# Reading the interface of a flavodoxin minibinder

The target is a flavodoxin from Fusobacterium ulcerans, a member of a family of small, flavin-carrying electron-transfer proteins. Its binding site includes a helical stretch bearing Y63, R64 and T67, a loop with W103 and W104, a glycine-rich loop from H131 to S134, and a loop from R160 to A162.

Target sequence: MKKLLLTLSFFLFTFSAFSTDNKPLTIYFSHTGNTEKVAEVIQKETGADIFRIETEKPYPRSYRETTEIVQEEFNKKYYPPLKISKLDSLSSYNTVFIGYPIWWGTMPMAVQNFIKQNNFEGKKIIPFCTHGGSEFGRSITELKEIASGADVLDNGFETRNAGSARTEEEIKRWIKSTL

Starting binder, 65 residues: GMAELLDFVERVANFGPPGPEEIEELAEMFRALSPEEQEEVRATMREKLGPDVFRKVMRRARAGA

The binder presents its first helix and the following loop to the site, with F15 lying among the target's Y63, T66, T67, V70, W103 and W104. Its other three helices add further contacts. None of these binders has been made or assayed, so all structures and outcomes are computed. Each candidate is compared with the parent, the best design up to that point, and every replacement is in the binder.

## Candidate 1: D52E

D52E seems not to matter for predicted binding. In helix 4, D52 forms a hydrogen bond with the target's N161 and a salt bridge with its R166. Glutamate keeps the charge but is one carbon longer, and it only grazes N161. Losing both interactions at no evident cost suggests that they contribute little. The parent stays.

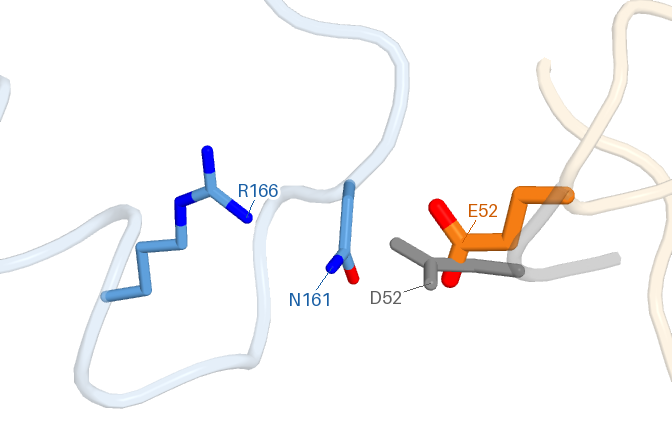
D52E near N161 and R166, with the old side chain in gray, the new one in orange and target residues in blue. These views use one predicted model apiece and draw its polar contacts as dashes; the text follows the consensus of the predictions, so the two can differ.

## Candidate 2: F8H + V12W + E22K + D52Q

If you make F8H + V12W + E22K + D52Q, predicted binding falls sharply. In the parent, F8 and V12 of helix 1 and E22 of helix 2 all rest against the target's Y63, and F8 also meets its R64. The candidate changes polarity, size and charge around that tyrosine, while neutralizing position 52. No reliable bound arrangement emerges, and the loss cannot be assigned to any one replacement. The set is discarded.

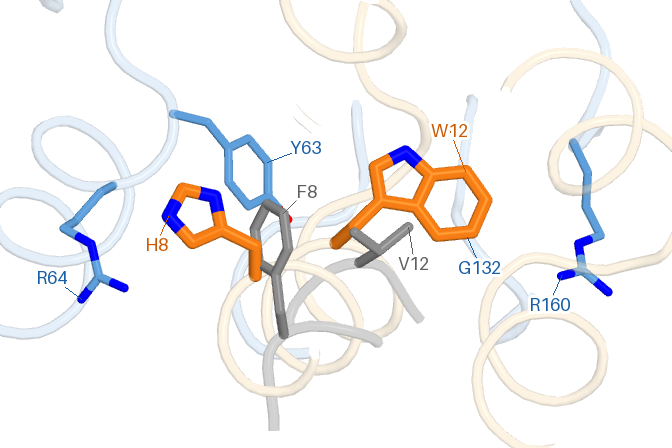
F8H and V12W, shown with target residues Y63, R64, G132 and R160.

## Candidate 3: E47D

The computed effect of E47D on binding is null. E47, in helix 3, just brushes the target's R160, and the shorter aspartate makes no lasting contact. The salt bridge from binder D52 to target R166 also disappears, again hinting that it is dispensable. The parent keeps E47.

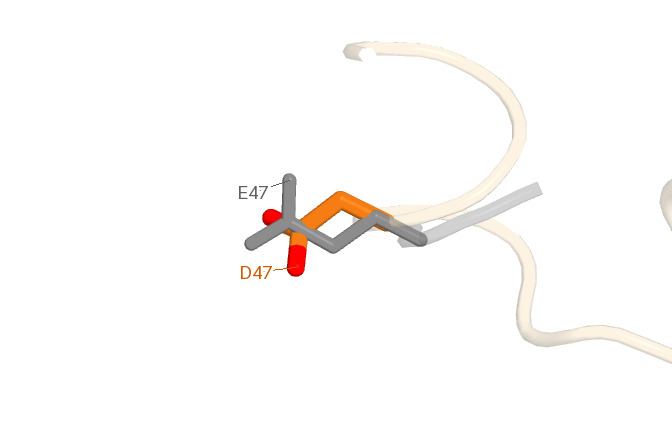
E47D, with no target residue near enough to be drawn.

## Candidate 4: L49Y

For L49Y, the predicted effect is unfavorable. L49, in helix 3, hydrogen-bonds to the target's R160 through its backbone. Tyrosine has the same backbone, so its bulkier ring may be disturbing the local fit, but the modelled complex is too uncertain to show how. Leucine is retained.

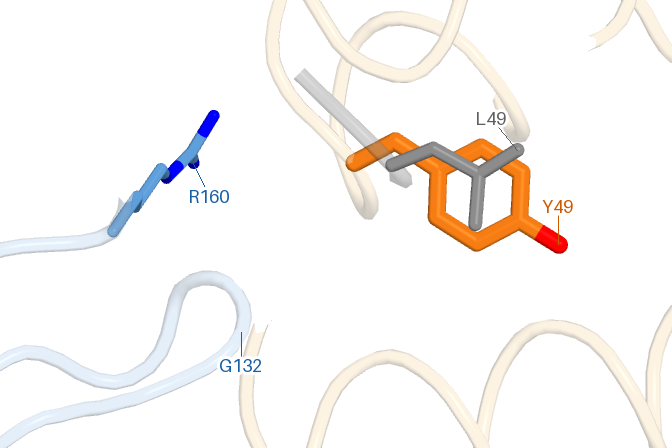
L49Y beside the target's G132 and R160.

## Candidate 5: E22K

E22K seems to hurt predicted binding badly. E22 lies against the target's Y63, and its helix 2 neighbors E21 and E25 form salt bridges with the target's R61 and R64. With lysine, the binder has no dependable placement. A plausible reason is that a positive charge now interrupts an acidic face opposite two arginines. This replacement could by itself account for candidate 2, though that does not clear the other three. The parent stands.

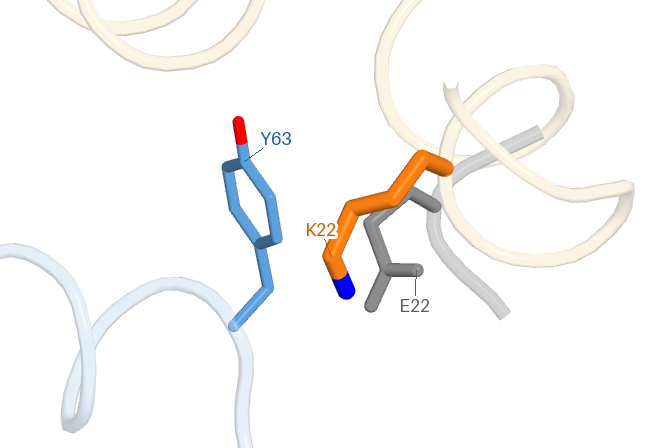
E22K next to the target's Y63.

## Candidate 6: R11H

With R11H, binding is expected to go down. R11, in helix 1, sits near the like-charged R64 of the target, but it also hydrogen-bonds to the target's T67 and leans on W104. The histidine version cannot be positioned with confidence. Arginine's reach and hydrogen bonding probably outweigh any repulsion, and R11 stays.

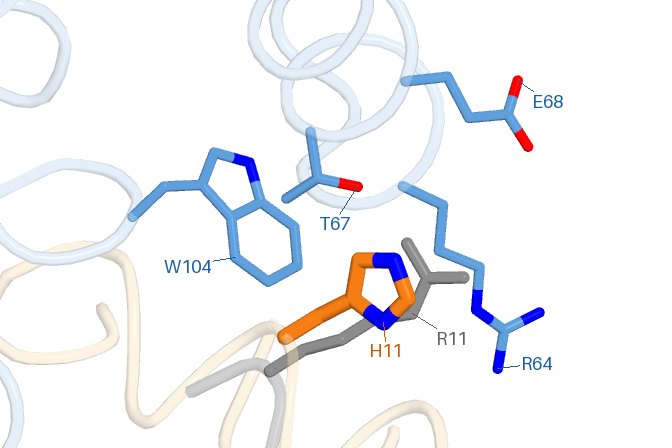
R11H among target residues R64, T67, E68 and W104.

## Candidate 7: G50W

G50W has essentially no effect on modelled binding. G50, in the loop after helix 3, is only in glancing contact with the target's R160. Tryptophan lies against the target's G132 and G133 and hydrogen-bonds to the G132 backbone, while binder D52 gains a salt bridge to R160. However, binder F15 loses its own backbone bond to G132, and P17 leaves the target's N34. The gains and losses may cancel, and the replacement is not kept.

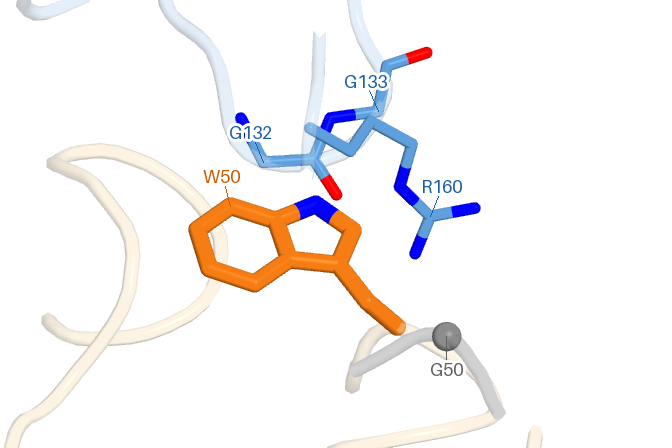
G50W with the target's G132, G133 and R160.

## Candidate 8: A13H

For A13H, the predicted effect is favorable. A13, near the end of helix 1, makes a backbone-to-backbone hydrogen bond with the target's G133. Histidine preserves it and also settles against that glycine, whose lack of a side chain leaves room for a close approach. The added contact apparently outweighs the loss of a backbone bond between binder G16 and target I102. This candidate becomes the parent.

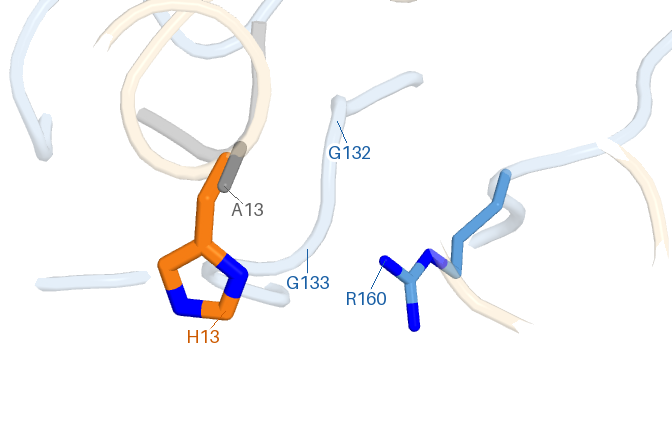
A13H alongside target residues G132, G133 and R160.

## Candidate 9: H13Q + F15Y + E22K + L49K

H13Q + F15Y + E22K + L49K seems very damaging to predicted binding. The set removes the ring beside the target's G133, adds a hydroxyl to the closely surrounded F15, and places lysines near the target's arginines. No trustworthy complex results. Since E22K was severely unfavorable alone, we learn little about the other three. None is carried forward.

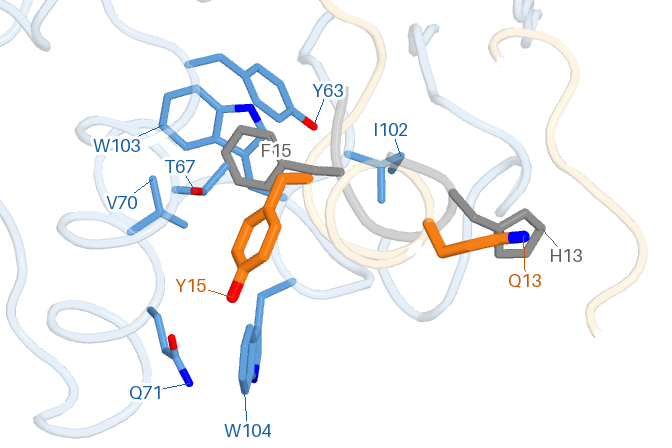
F15Y and H13Q, with target residues including Y63, T67, V70, W103 and W104.

## Candidate 10: F15Y + E21Y + E47I + K48S

If you make F15Y + E21Y + E47I + K48S, expected binding drops steeply. The binder shifts on the target. Y15 keeps most of phenylalanine's neighbors but loses the target's V70, Y21 gives up the salt bridge to R61, and neither I47 nor S48 holds contact with R160. Binder H13 also leaves the target's G133, and L49 loses its bond to R160.

New contacts from binder R11 and P18 evidently do not compensate. The tyrosine hydroxyl may fit its largely nonpolar surroundings poorly, but this candidate cannot isolate that effect. The parent is unchanged.

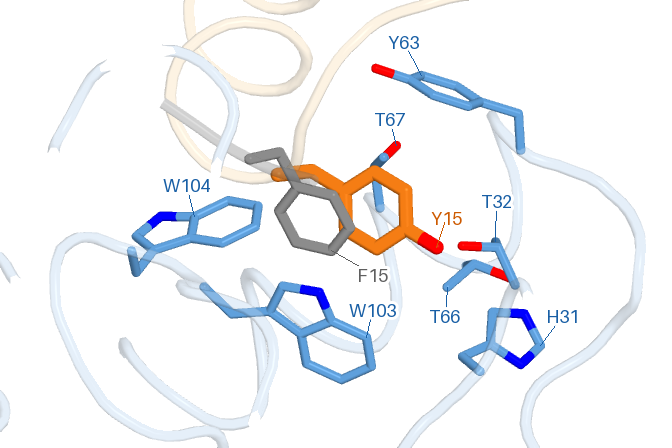
F15Y amid target residues including Y63, T66, T67, W103 and W104.

## Candidate 11: D52M

The effect of D52M on predicted binding is negligible. In this parent, D52 hydrogen-bonds to the target's N161, whereas methionine simply rests against it. Together with D52E, this suggests that the position needs neither a particular length nor a charge. D52 remains.

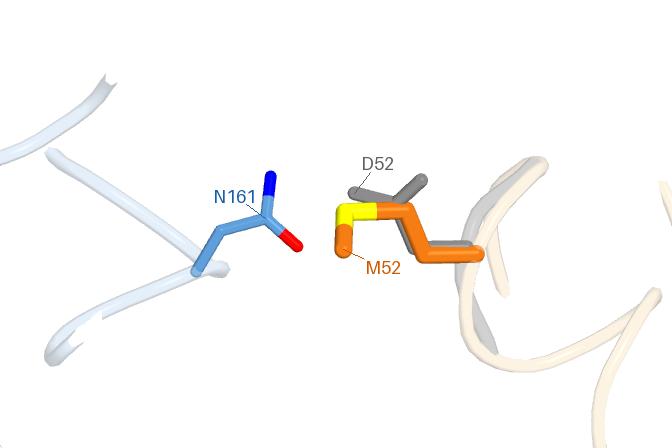
D52M beside the target's N161.

## Candidate 12: L49F

For L49F, the computed effect on binding is unfavorable. Phenylalanine keeps the backbone hydrogen bond to the target's R160, but neighboring K48 loses its own, and binder F8 loses contact with the target's R64. Both aromatic residues tried at position 49 fare worse than leucine, pointing to ring bulk or shape more than to tyrosine's hydroxyl. The replacement is dropped.

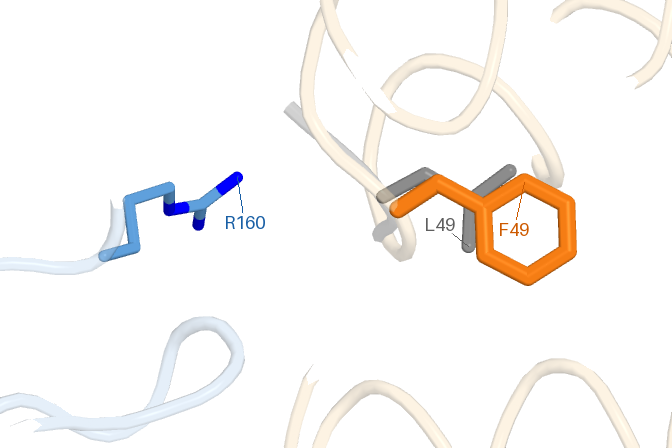
L49F near the target's R160.

## Candidate 13: P17Q

P17Q seems to help predicted binding greatly. P17, in the loop after helix 1, touches the target's N34 and H131. Glutamine keeps N34, trades H131 for R160, N161 and A162, and hydrogen-bonds to the backbone of the last two. Its amide can both donate and accept hydrogen bonds, which suits an exposed stretch of backbone.

Removing proline may also let the loop settle. Binder G16 regains its bond to the target's I102, while R11 gains a salt bridge to target E68 and E25 rests against target R64. This is the new parent.

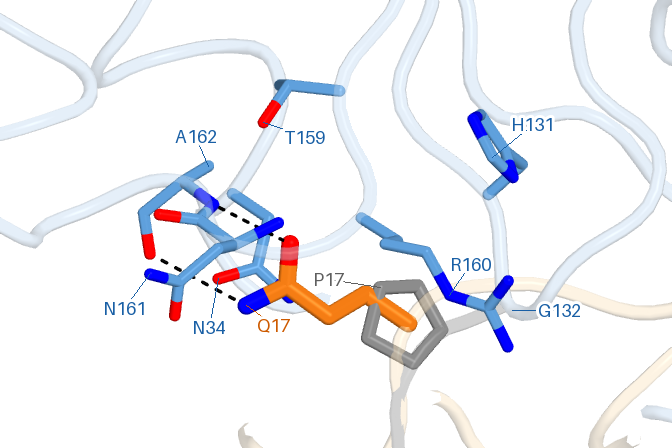
P17Q with target residues including N34, R160, N161 and A162.

## Candidate 14: G1S + G16D + L26M + D52E

With G1S + G16D + L26M + D52E, predicted binding goes up. Loop residue G16 offers only backbone hydrogen bonds, to the target's Y63 and I102. Aspartate keeps both, adds hydrogen bonds to the target's N34 and T130, and fits against P101 and T130. Nearby, binder N14 and Q17 gain backbone bonds to target G105 and N34, respectively.

Position 1, at the chain's start, and position 26, in helix 2, stay clear of the target. E52 keeps the bond to target N161 but lacks the R166 salt bridge seen in this parent. G16D is thus the likeliest contributor, although it is never tried alone. All four pass into the new parent.

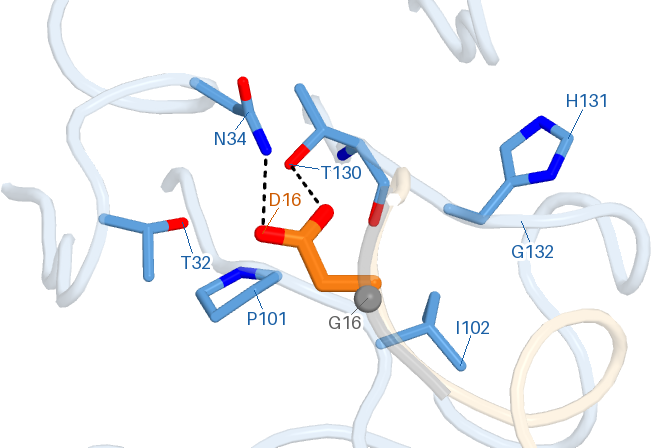
G16D among target residues including N34, P101, I102 and T130.

## Candidate 15: K48M

The modelled effect of K48M on binding is null. Lysine and methionine at this helix 3 position make the same backbone hydrogen bond to the target's R160, so the charge appears unimportant. The parent keeps K48.

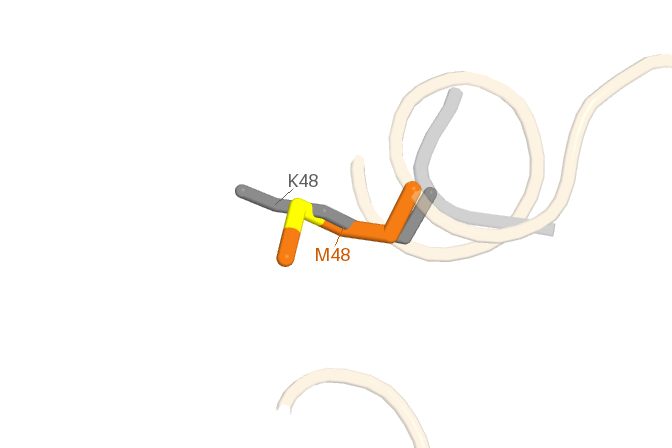
K48M, with no target residue within drawing distance.

## Candidate 16: V12W

For V12W, the predicted effect is strongly unfavorable. Valine sits against the target's Y63, and tryptophan reaches both Y63 and T67. Binder D16 also gains contacts, but F8 loses target Y63, R11 loses its salt bridge to E68, and F15 loses T66. The large ring probably crowds its neighbors out of place, so added contact need not mean a better fit. Valine stays.

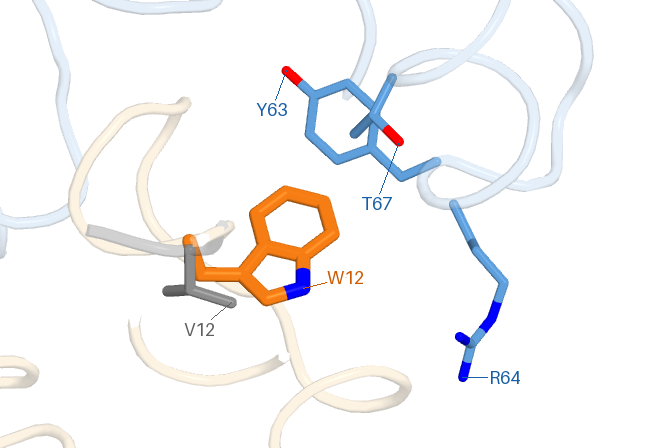
V12W against the target's Y63, R64 and T67.

## What this target wants from a binder

The best design is candidate 14, which differs from the start by G1S + A13H + G16D + P17Q + L26M + D52E. Its interface is modelled with confidence, and its predicted binding is far better than that of the starting binder.

Final sequence: SMAELLDFVERVHNFDQPGPEEIEEMAEMFRALSPEEQEEVRATMREKLGPEVFRKVMRRARAGA

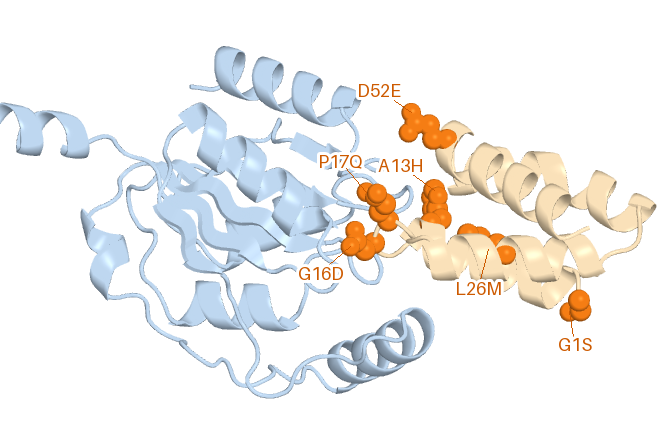
The final complex, with the target in pale blue, the binder in pale orange and side chains that differ from the start as orange spheres.

The predictions favor an interface centered on binder residues 8 to 17. F8 and a compact V12 meet the target's Y63, a long R11 reaches T67, E68 and W104, and F15 occupies the largely nonpolar hollow between Y63 and the two tryptophans. Around them, the target's loops reward close fit and hydrogen bonding: histidine at binder position 13, glutamine at 17 and probably aspartate at 16, with N14 pairing through its backbone.

The predictions also favor an acidic helix 2 facing the target's R61 and R64, and leucine at binder position 49. Positions 47, 48, 50 and 52 tolerate the single replacements tried, without gaining from them. The changes to avoid are histidine at 11, tryptophan at 12, lysine at 22, and phenylalanine or tyrosine at 49. Tyrosine at 15 remains suspect, since it appears only in combinations.